The target is the anti-sigma factor antagonist from Peptoniphilaceae.

Target sequence: MSFQIARQYDEDENLLVLKPKGELDITSTPDFKRVGEREYEKYKTDILINAEDLIYMDSTGLGAFIYLLKLCKDDNKKIKIINMKKSIRKLFTITQLDNLFIFEGEENE

Starting minibinder sequence: MTEKELLRIIFRAFIPFLREMIRLIMAENPESEKIFEKNLKAYGNEQFEELKKEEGVPESMIRRAIRKQMKHFIELYRDVRDFYRDERDQ

Modelled complex:
Amino acid sequence: MSFQIARQYDEDENLLVLKPKGELDITSTPDFKRVGEREYEKYKTDILINAEDLIYMDSTGLGAFIYLLKLCKDDNKKIKIINMKKSIRKLFTITQLDNLFIFEGEENE
Amino acid sequence: MTEKELLRIIFRAFIPFLREMIRLIMAENPESEKIFEKNLKAYGNEQFEELKKEEGVPESMIRRAIRKQMKHFIELYRDVRDFYRDERDQ
Repeated sequence: MSFQIARQYDEDENLLVLKPKGELDITSTPDFKRVGEREYEKYKTDILINAEDLIYMDSTGLGAFIYLLKLCKDDNKKIKIINMKKSIRKLFTITQLDNLFIFEGEENE
Repeated sequence: MTEKELLRIIFRAFIPFLREMIRLIMAENPESEKIFEKNLKAYGNEQFEELKKEEGVPESMIRRAIRKQMKHFIELYRDVRDFYRDERDQ
């Protein structure tokens, strides 16, 4: 039981905040996608993903981020990511997916 | 060694294919998915032969772990390709 996802709607910013915790892999990705889609369909706002407690991610996790991005793009909404560990963020850089999300504290490319 | 640990070792070995995935997607070749699949399968076979040398790791576990990672990489390929297709059409 290593994966959890907290969710919060921030009324002041009109922003859906998702906070994945633990390891995002084949066993946890369905929950991440299900919760993310459910919350997005409820609020239809930009998404902030606070990844401070995300300790591991593989290719299935990348796919889950793309899944959420497709939902947001249809409504002209964006996904911002904060506090993502450098090792995990490198997966986005290698796939050039880092250009599709808004990362805070981004390094020079 | 657990299956989870094995999956992570295989994922790390497969990371270079993330660059190949993007190159093939951006080439806009209708055969790119087939090429990606073929190259990934060939590399998976190489990883199987290398991991098979490890004592105490069942071959069936290695095959299953490689098959799972290959499936995940092919699914990711399709997700990224479809996303960029939609970008071009819009």

All structures here are computed models, and the binding outcomes drawn from them are predictions rather than measurements.

## Round 1: L76→S + D79→Y

Problem: The starting design is the first reference, the design to beat. Hypothetically, would L76→S + D79→Y make it worse or better at binding the target?

Solution: Far worse, by prediction. In the binder's helix 3, L76 rests against target S59 and L62, while D79 only grazes target G63, I66 and K70. The variant cannot be placed reliably, so its contacts are unknown. Losing leucine's nonpolar bulk is a plausible cause, though tyrosine may contribute.

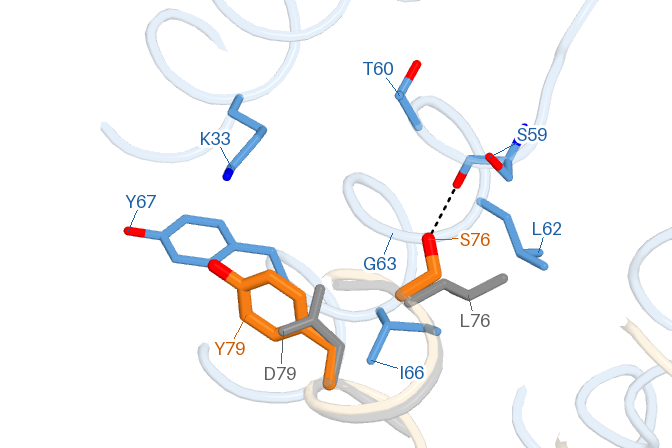
L76→S + D79→Y near target S59, L62, G63 and I66, with old side chains gray, new ones orange and target residues blue. Here and below, any dashes link polar atoms that lie close in one sampled model; some don't hold up in repeat predictions, and the text doesn't count them.

## Round 2: F11→R

Problem: Predict the consequence of F11→R for target engagement.

Solution: Much weaker engagement is predicted. F11, in the binder's helix 1, lies against target D58, S59 and L91. Arginine forms a salt bridge with target D58 and reaches I26, but leaves S59 and L91. Binder H72 gains hydrogen bonds, while M21 and F73 lose their packing. The new polar contacts apparently cannot replace the aromatic ring's fit.

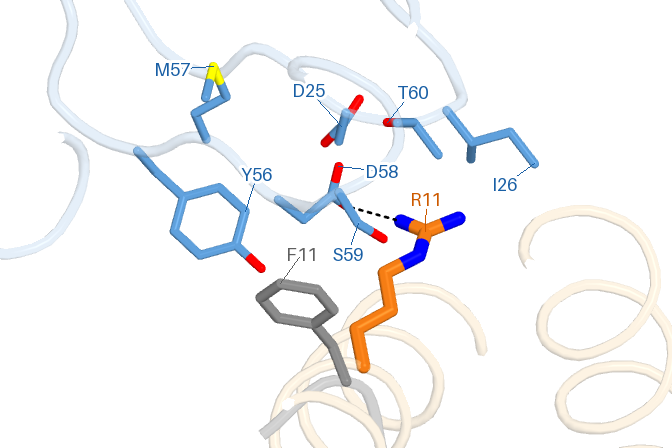
F11→R beside target I26, D58 and S59.

## Round 3: K4→E + D79→P

Problem: Is the K4→E + D79→P variant expected to bind more strongly than the reference?

Solution: No, it is predicted to be much weaker. Reversing the charge of binder K4, early in helix 1, removes its salt bridge with target E23. Binder P79 merely brushes target I66, and proline, lacking a backbone amide hydrogen, may disturb helix 3. Either change could be responsible.

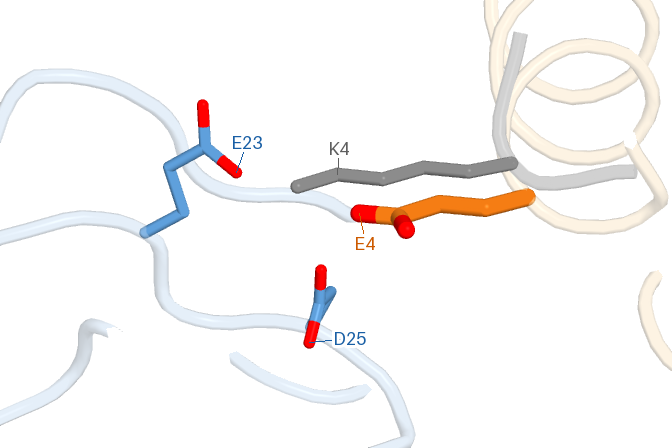
K4→E beside target E23 and D25.

## Round 4: R8→K + E87→L

Problem: True or false: the R8→K + E87→L variant would outperform the reference in binding the target.

Solution: True, it is predicted to outperform it, and becomes the reference. In helix 1, binder K8 keeps arginine's salt bridge with target E23 and its contact with Y56, but drops the bridge to D25. In helix 3, binder L87 replaces a salt bridge to target K73 with packing. Lysine's long hydrocarbon stem can suit a leucine neighbor, but neither change can be credited alone.

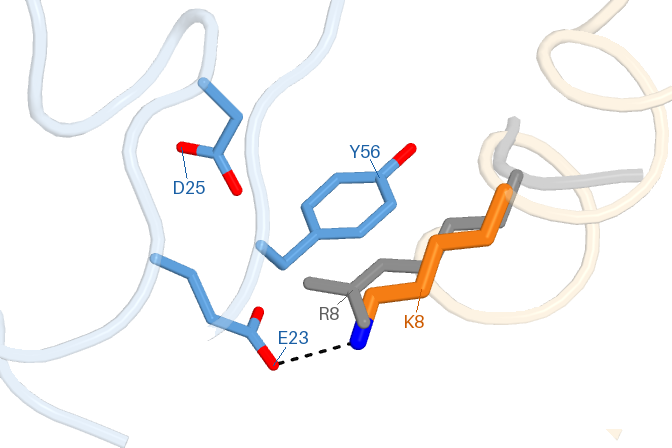
R8→K beside target E23, D25 and Y56.

## Round 5: F11→M

Problem: Will the target be bound less tightly after F11→M?

Solution: Yes, far less tightly in the prediction. Methionine keeps contact with target D58 but gives up S59 and L91, and binder I15, I22 and F73 also lose contacts. Nonpolar character alone seems insufficient here: a flat, rigid ring may support the surrounding interface as a flexible chain cannot.

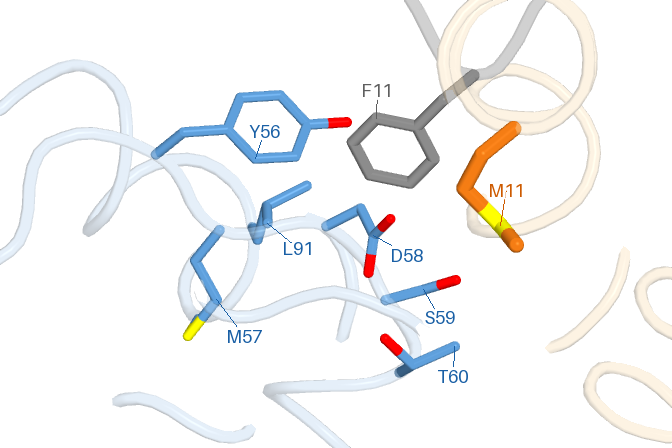
F11→M near target D58, S59 and L91.

## Round 6: F11→M + M26→H + H72→V + L76→D

Problem: What's the likely effect of F11→M + M26→H + H72→V + L76→D?

Solution: A large predicted loss in binding. In the reference, binder H72 sits against target I26 and T60, and binder M26 skims target Q96. The variant yields no dependable arrangement to compare. F11→M is already costly alone, and L76→D may add a penalty by bringing charge beside target L62.

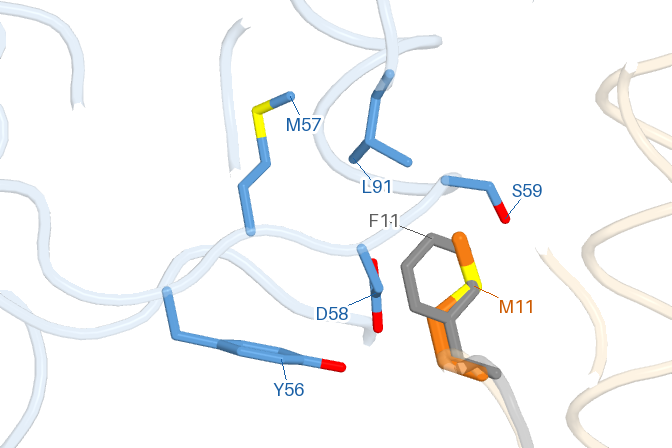
F11→M with target Y56, D58, S59 and L91.

## Round 7: D79→E

Problem: Hypothetically, would D79→E make this binder worse or better at binding the target?

Solution: Neither, as predicted binding is about the same, so the reference stays. Binder D79 lightly touches target G63 and I66, and glutamate only grazes G63. Lengthening this marginal acidic side chain appears to add nothing useful.

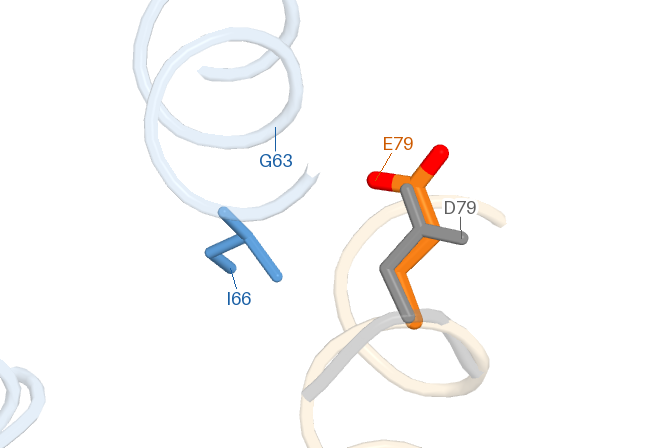
D79→E beside target G63 and I66.

## Round 8: K8→L + F11→D + H72→Y + V80→A

Problem: Predict the consequence of K8→L + F11→D + H72→Y + V80→A for target engagement.

Solution: Engagement is expected to be much weaker. Binder L8 retains target Y56 but cannot form the salt bridge to E23. Binder D11 hydrogen-bonds to target S59, yet puts negative charge beside target D58. Binder Y72 keeps target T60 but loses I26, and binder A80, like valine, hardly reaches target I66. Charge repulsion and the missing F11 ring are plausible contributors.

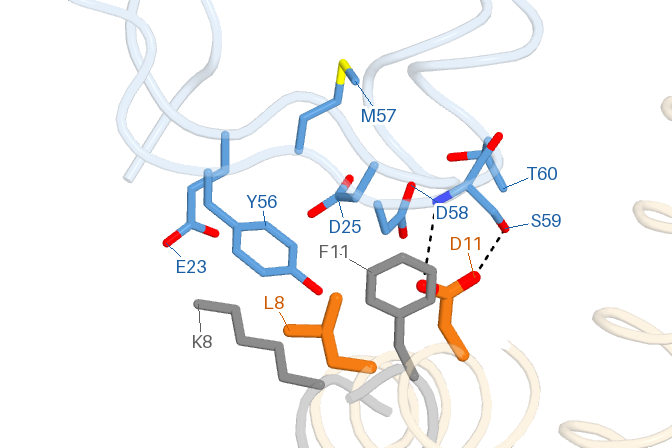
F11→D + K8→L near target E23, Y56, D58 and S59.

## Round 9: K8→N + I15→F + L76→F + D79→N

Problem: Is the K8→N + I15→F + L76→F + D79→N variant a stronger predicted binder than the reference?

Solution: No, it is computed to be far weaker. Binder F15 extends from target L91 to K90 and I94, and binder F76 adds target G63, I66 and T95. However, binder N8 trades the salt bridge with target E23 for a hydrogen bond to Y56, and binder F73 leaves target S59. Binder N79 stays peripheral. The cause is not isolated, but broader contact evidently need not mean a better fit.

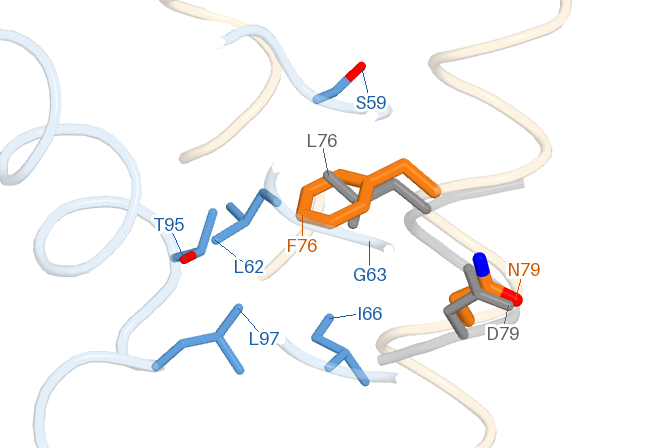
L76→F + D79→N near target L62, G63, I66 and T95.

## Round 10: K8→E + F11→K + F83→N + Y84→L

Problem: True or false: the K8→E + F11→K + F83→N + Y84→L variant would outperform the reference.

Solution: False, predicted binding falls far short. The binder shifts on the target, and its positions 4 and 8 lose their salt bridges to target E23. Binder N83 keeps target K70 but abandons I66, L69, K73 and L100. Binder K11 pairs with target D58 and binder L84 meets target I66 and L97, apparently too little to offset the lost packing and charge pairing.

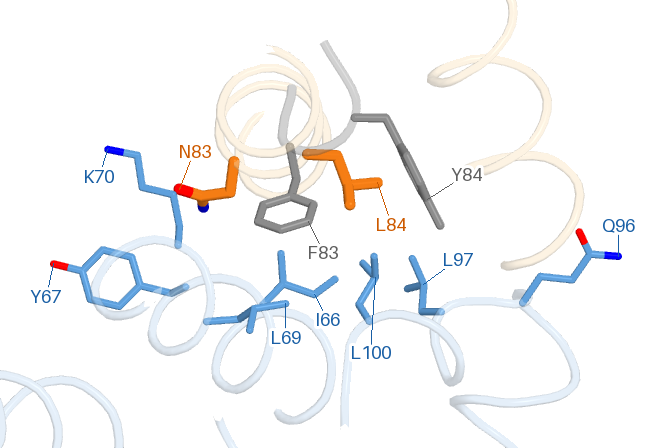
F83→N + Y84→L near target I66, L69, K70, L97 and L100.

## Round 11: F11→S + F83→Y

Problem: Will the target be bound less tightly after F11→S + F83→Y?

Solution: Yes, predicted binding is much looser. Binder S11 hydrogen-bonds to target D58 but no longer covers S59 and L91, and binder L76 loses its packing too. Binder Y83 keeps phenylalanine's partners except target I66. Given rounds 2 and 5, removing the F11 ring is the likelier cause.

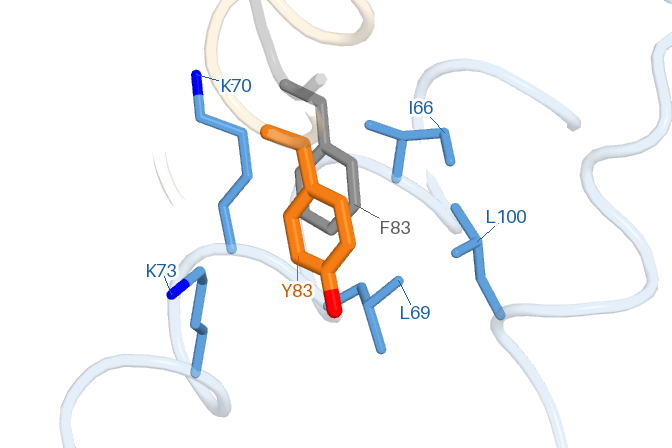
F83→Y beside target I66, L69, K70, K73 and L100.

## Round 12: I22→A

Problem: What's the likely effect of I22→A?

Solution: A predicted gain in binding, making this variant the reference. In the binder's helix 1, alanine still meets target T95 and Q96, as isoleucine does, and binder V80 now reaches target L97. The smaller side chain may let the helices settle more snugly against this surface.

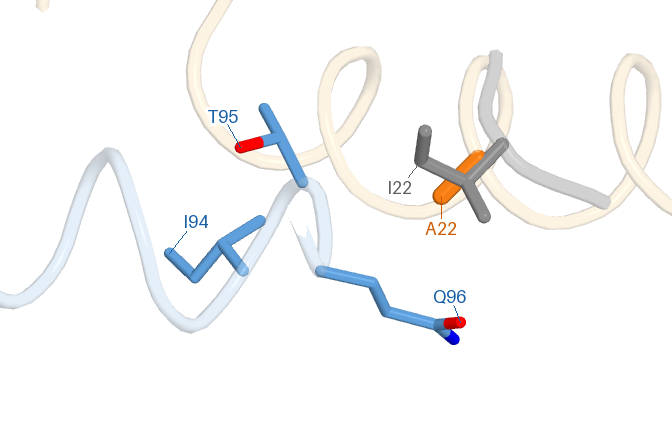
I22→A beside target I94, T95 and Q96.

## Round 13: L18→A + D79→P

Problem: Hypothetically, would L18→A + D79→P make binding worse or better?

Solution: Much worse, according to the prediction. Binder L18, in helix 1, presses against target T95, whereas alanine only skims I94 and T95. Binder P79 scarcely touches target I66, and farther along helix 3, D86 and L87 lose their contacts with target K70 and K73. Lost nonpolar bulk, a proline-strained helix or both could explain it.

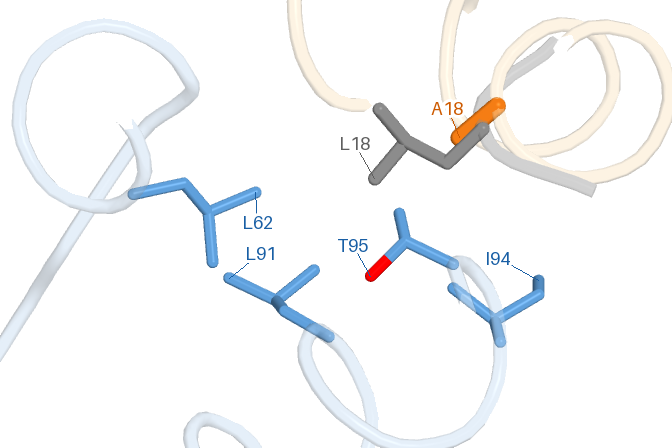
L18→A near target L62, L91, I94 and T95.

## Round 14: V80→A + F83→Q

Problem: Predict the consequence of V80→A + F83→Q for target engagement.

Solution: Weaker engagement is expected. Binder A80 retains only a faint touch of valine's contact with target L97. Binder Q83 still meets target I66, K70 and L100 and hydrogen-bonds to K73, but loses L69. This largely nonpolar patch seems poorly served by the smaller, more polar pair.

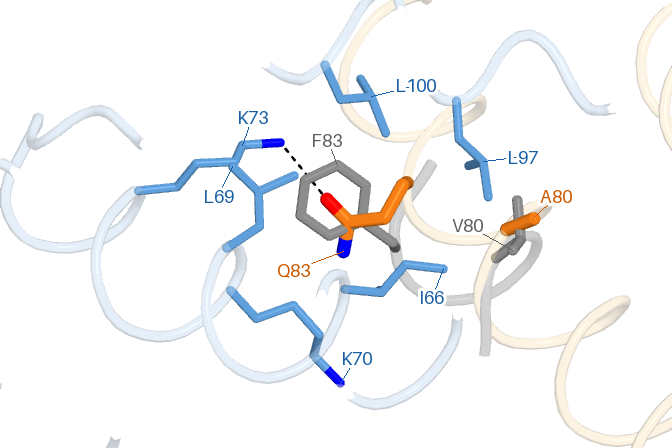
F83→Q + V80→A near target I66, L69, K73 and L97.

## Round 15: R67→A

Problem: Is the R67→A variant expected to be a stronger binder than the reference?

Solution: No, the predictions are about equivalent, and the reference stays. Neither arginine nor alanine at this position in the binder's helix 3 makes lasting contact with the target, which probably explains the tie.

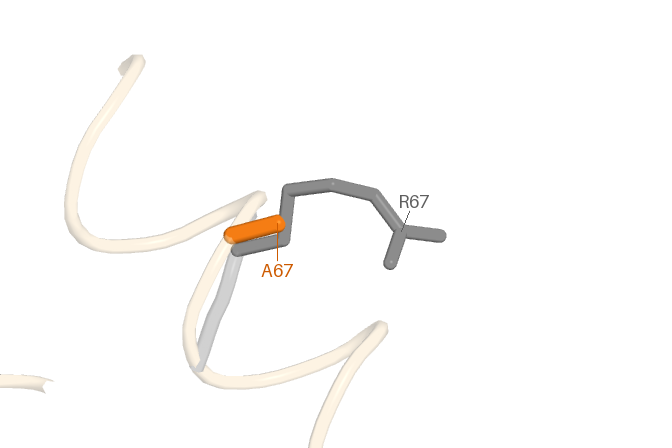
R67→A, with no target residue near enough to draw.

## Round 16: D79→E + V80→L + F83→L + Y84→F

Problem: True or false: the D79→E + V80→L + F83→L + Y84→F variant would outperform the reference.

Solution: True, predicted binding improves, and all four changes enter the reference. Binder L80 reaches beyond target L97 to I66 and T95. Binder L83 keeps target I66, L69 and L100 while releasing K70, and binder F84 adds target Q96 to its contact with L100. Binder E79 remains marginal, consistent with round 7. Elsewhere, binder R19 and M26 gain packing, while M21 loses it. The nonpolar residues plausibly fill this patch better as a group, but their separate shares are unknown.

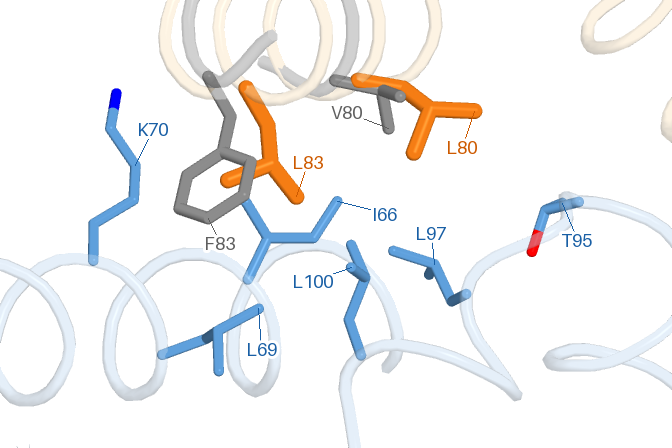
F83→L + V80→L near target I66, L69, T95, L97 and L100.

## Round 17: N29→D + L76→F

Problem: Will the target be bound less tightly after N29→D + L76→F?

Solution: No, about equally tightly by prediction, so neither change is kept. Binder position 29, in a loop, has no stable target contact either way. Binder F76 keeps target S59 and L62 and adds G63, I66 and T95, but binder L80 loses target I66. The ring may simply redistribute packing. Its tolerance here suggests that round 9's loss involves the other changes.

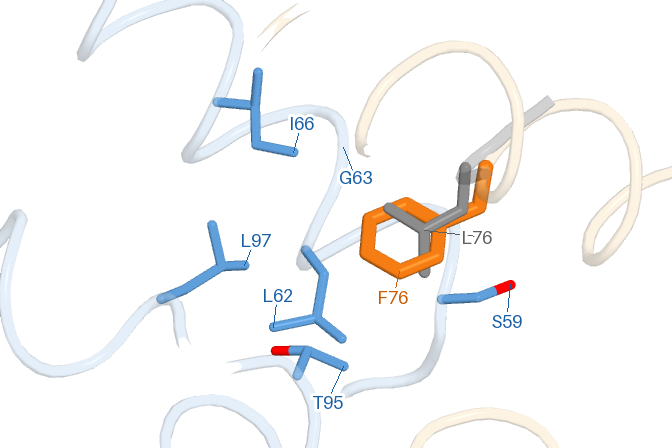
L76→F beside target S59, L62, G63, I66 and T95.

## Round 18: E79→M

Problem: What's the likely effect of E79→M?

Solution: No real difference in predicted binding, and the reference stays. Methionine settles against target G63 and I66, which binder E79 only brushes. The contacts do not explain why this added packing brings no gain.

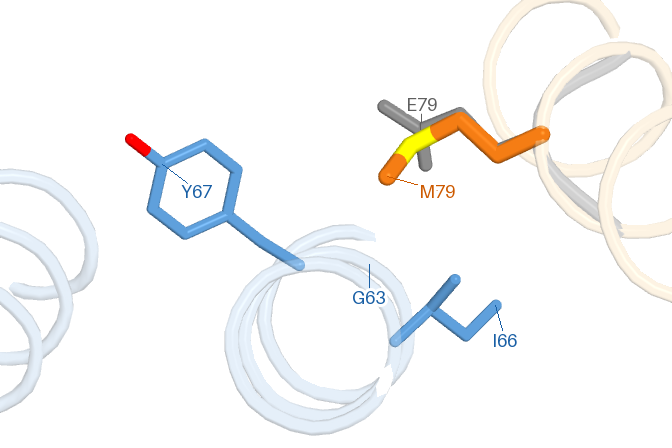
E79→M beside target G63, I66 and Y67.

## Round 19: K4→R

Problem: Hypothetically, would K4→R make this binder worse or better at binding the target?

Solution: Neither, the predictions roughly tie, and lysine stays. Arginine preserves binder K4's salt bridge with target E23 and also pairs with target D25. Together with round 4, this suggests that reaching D25 adds little.

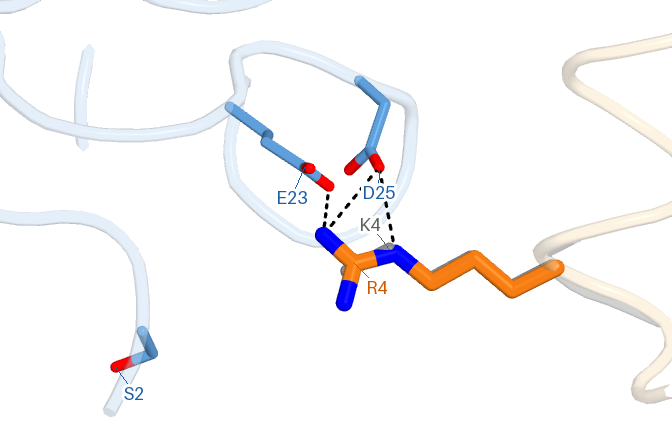
K4→R beside target S2, E23 and D25.

## What this target wants

The best design overall is the round 16 reference, carrying R8→K + I22→A + D79→E + V80→L + F83→L + Y84→F + E87→L. It is predicted to bind far better than the start, and its interface is modelled with confidence.

Final minibinder sequence: MTEKELLKIIFRAFIPFLREMARLIMAENPESEKIFEKNLKAYGNEQFEELKKEEGVPESMIRRAIRKQMKHFIELYRELRDLFRDLRDQ

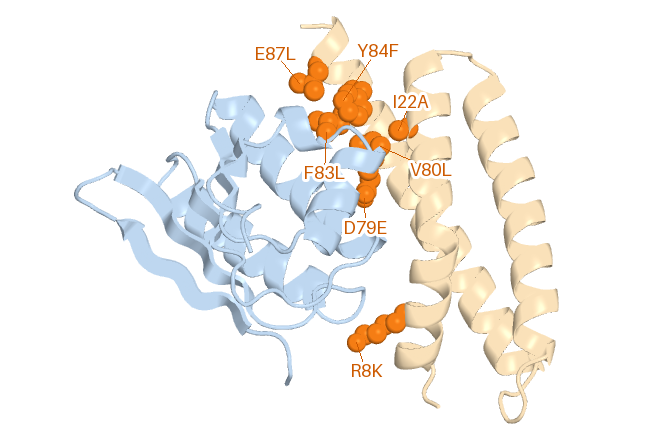
The final complex, with the target pale blue, the binder pale orange and side chains that differ from the start as orange spheres.

In the binder's helix 1, the predictions most clearly favor phenylalanine at 11, against target D58, S59 and L91. Arginine and methionine each fare far worse alone, as does every combination that removes the ring. The predictions also favor alanine over isoleucine at 22, beside target T95. On evidence from combined changes, they favor positive side chains at 4 and 8, facing target E23, and keeping binder I15 and L18 against target L91, I94 and T95.

In helix 3, the favored design keeps H72 against target I26 and T60, F73 against target S59, and a bulky nonpolar residue at 76, leucine or phenylalanine, against target S59 and L62. Binder L80, L83, F84 and L87 together cover the nonpolar patch of target I66, L69, L97 and L100. Binder position 79 accepts aspartate, glutamate or methionine, and the changes tried at 29 and 67 appear to matter little.

The predictions disfavor designs with acidic residues facing target E23 or D58, proline at binder position 79, alanine at 18 or 80, or polar replacements at 76 or 83, although each of these warnings comes from combined changes. Overall, they favor preserving well-fitted nonpolar packing over exchanging it for a hydrogen bond or salt bridge.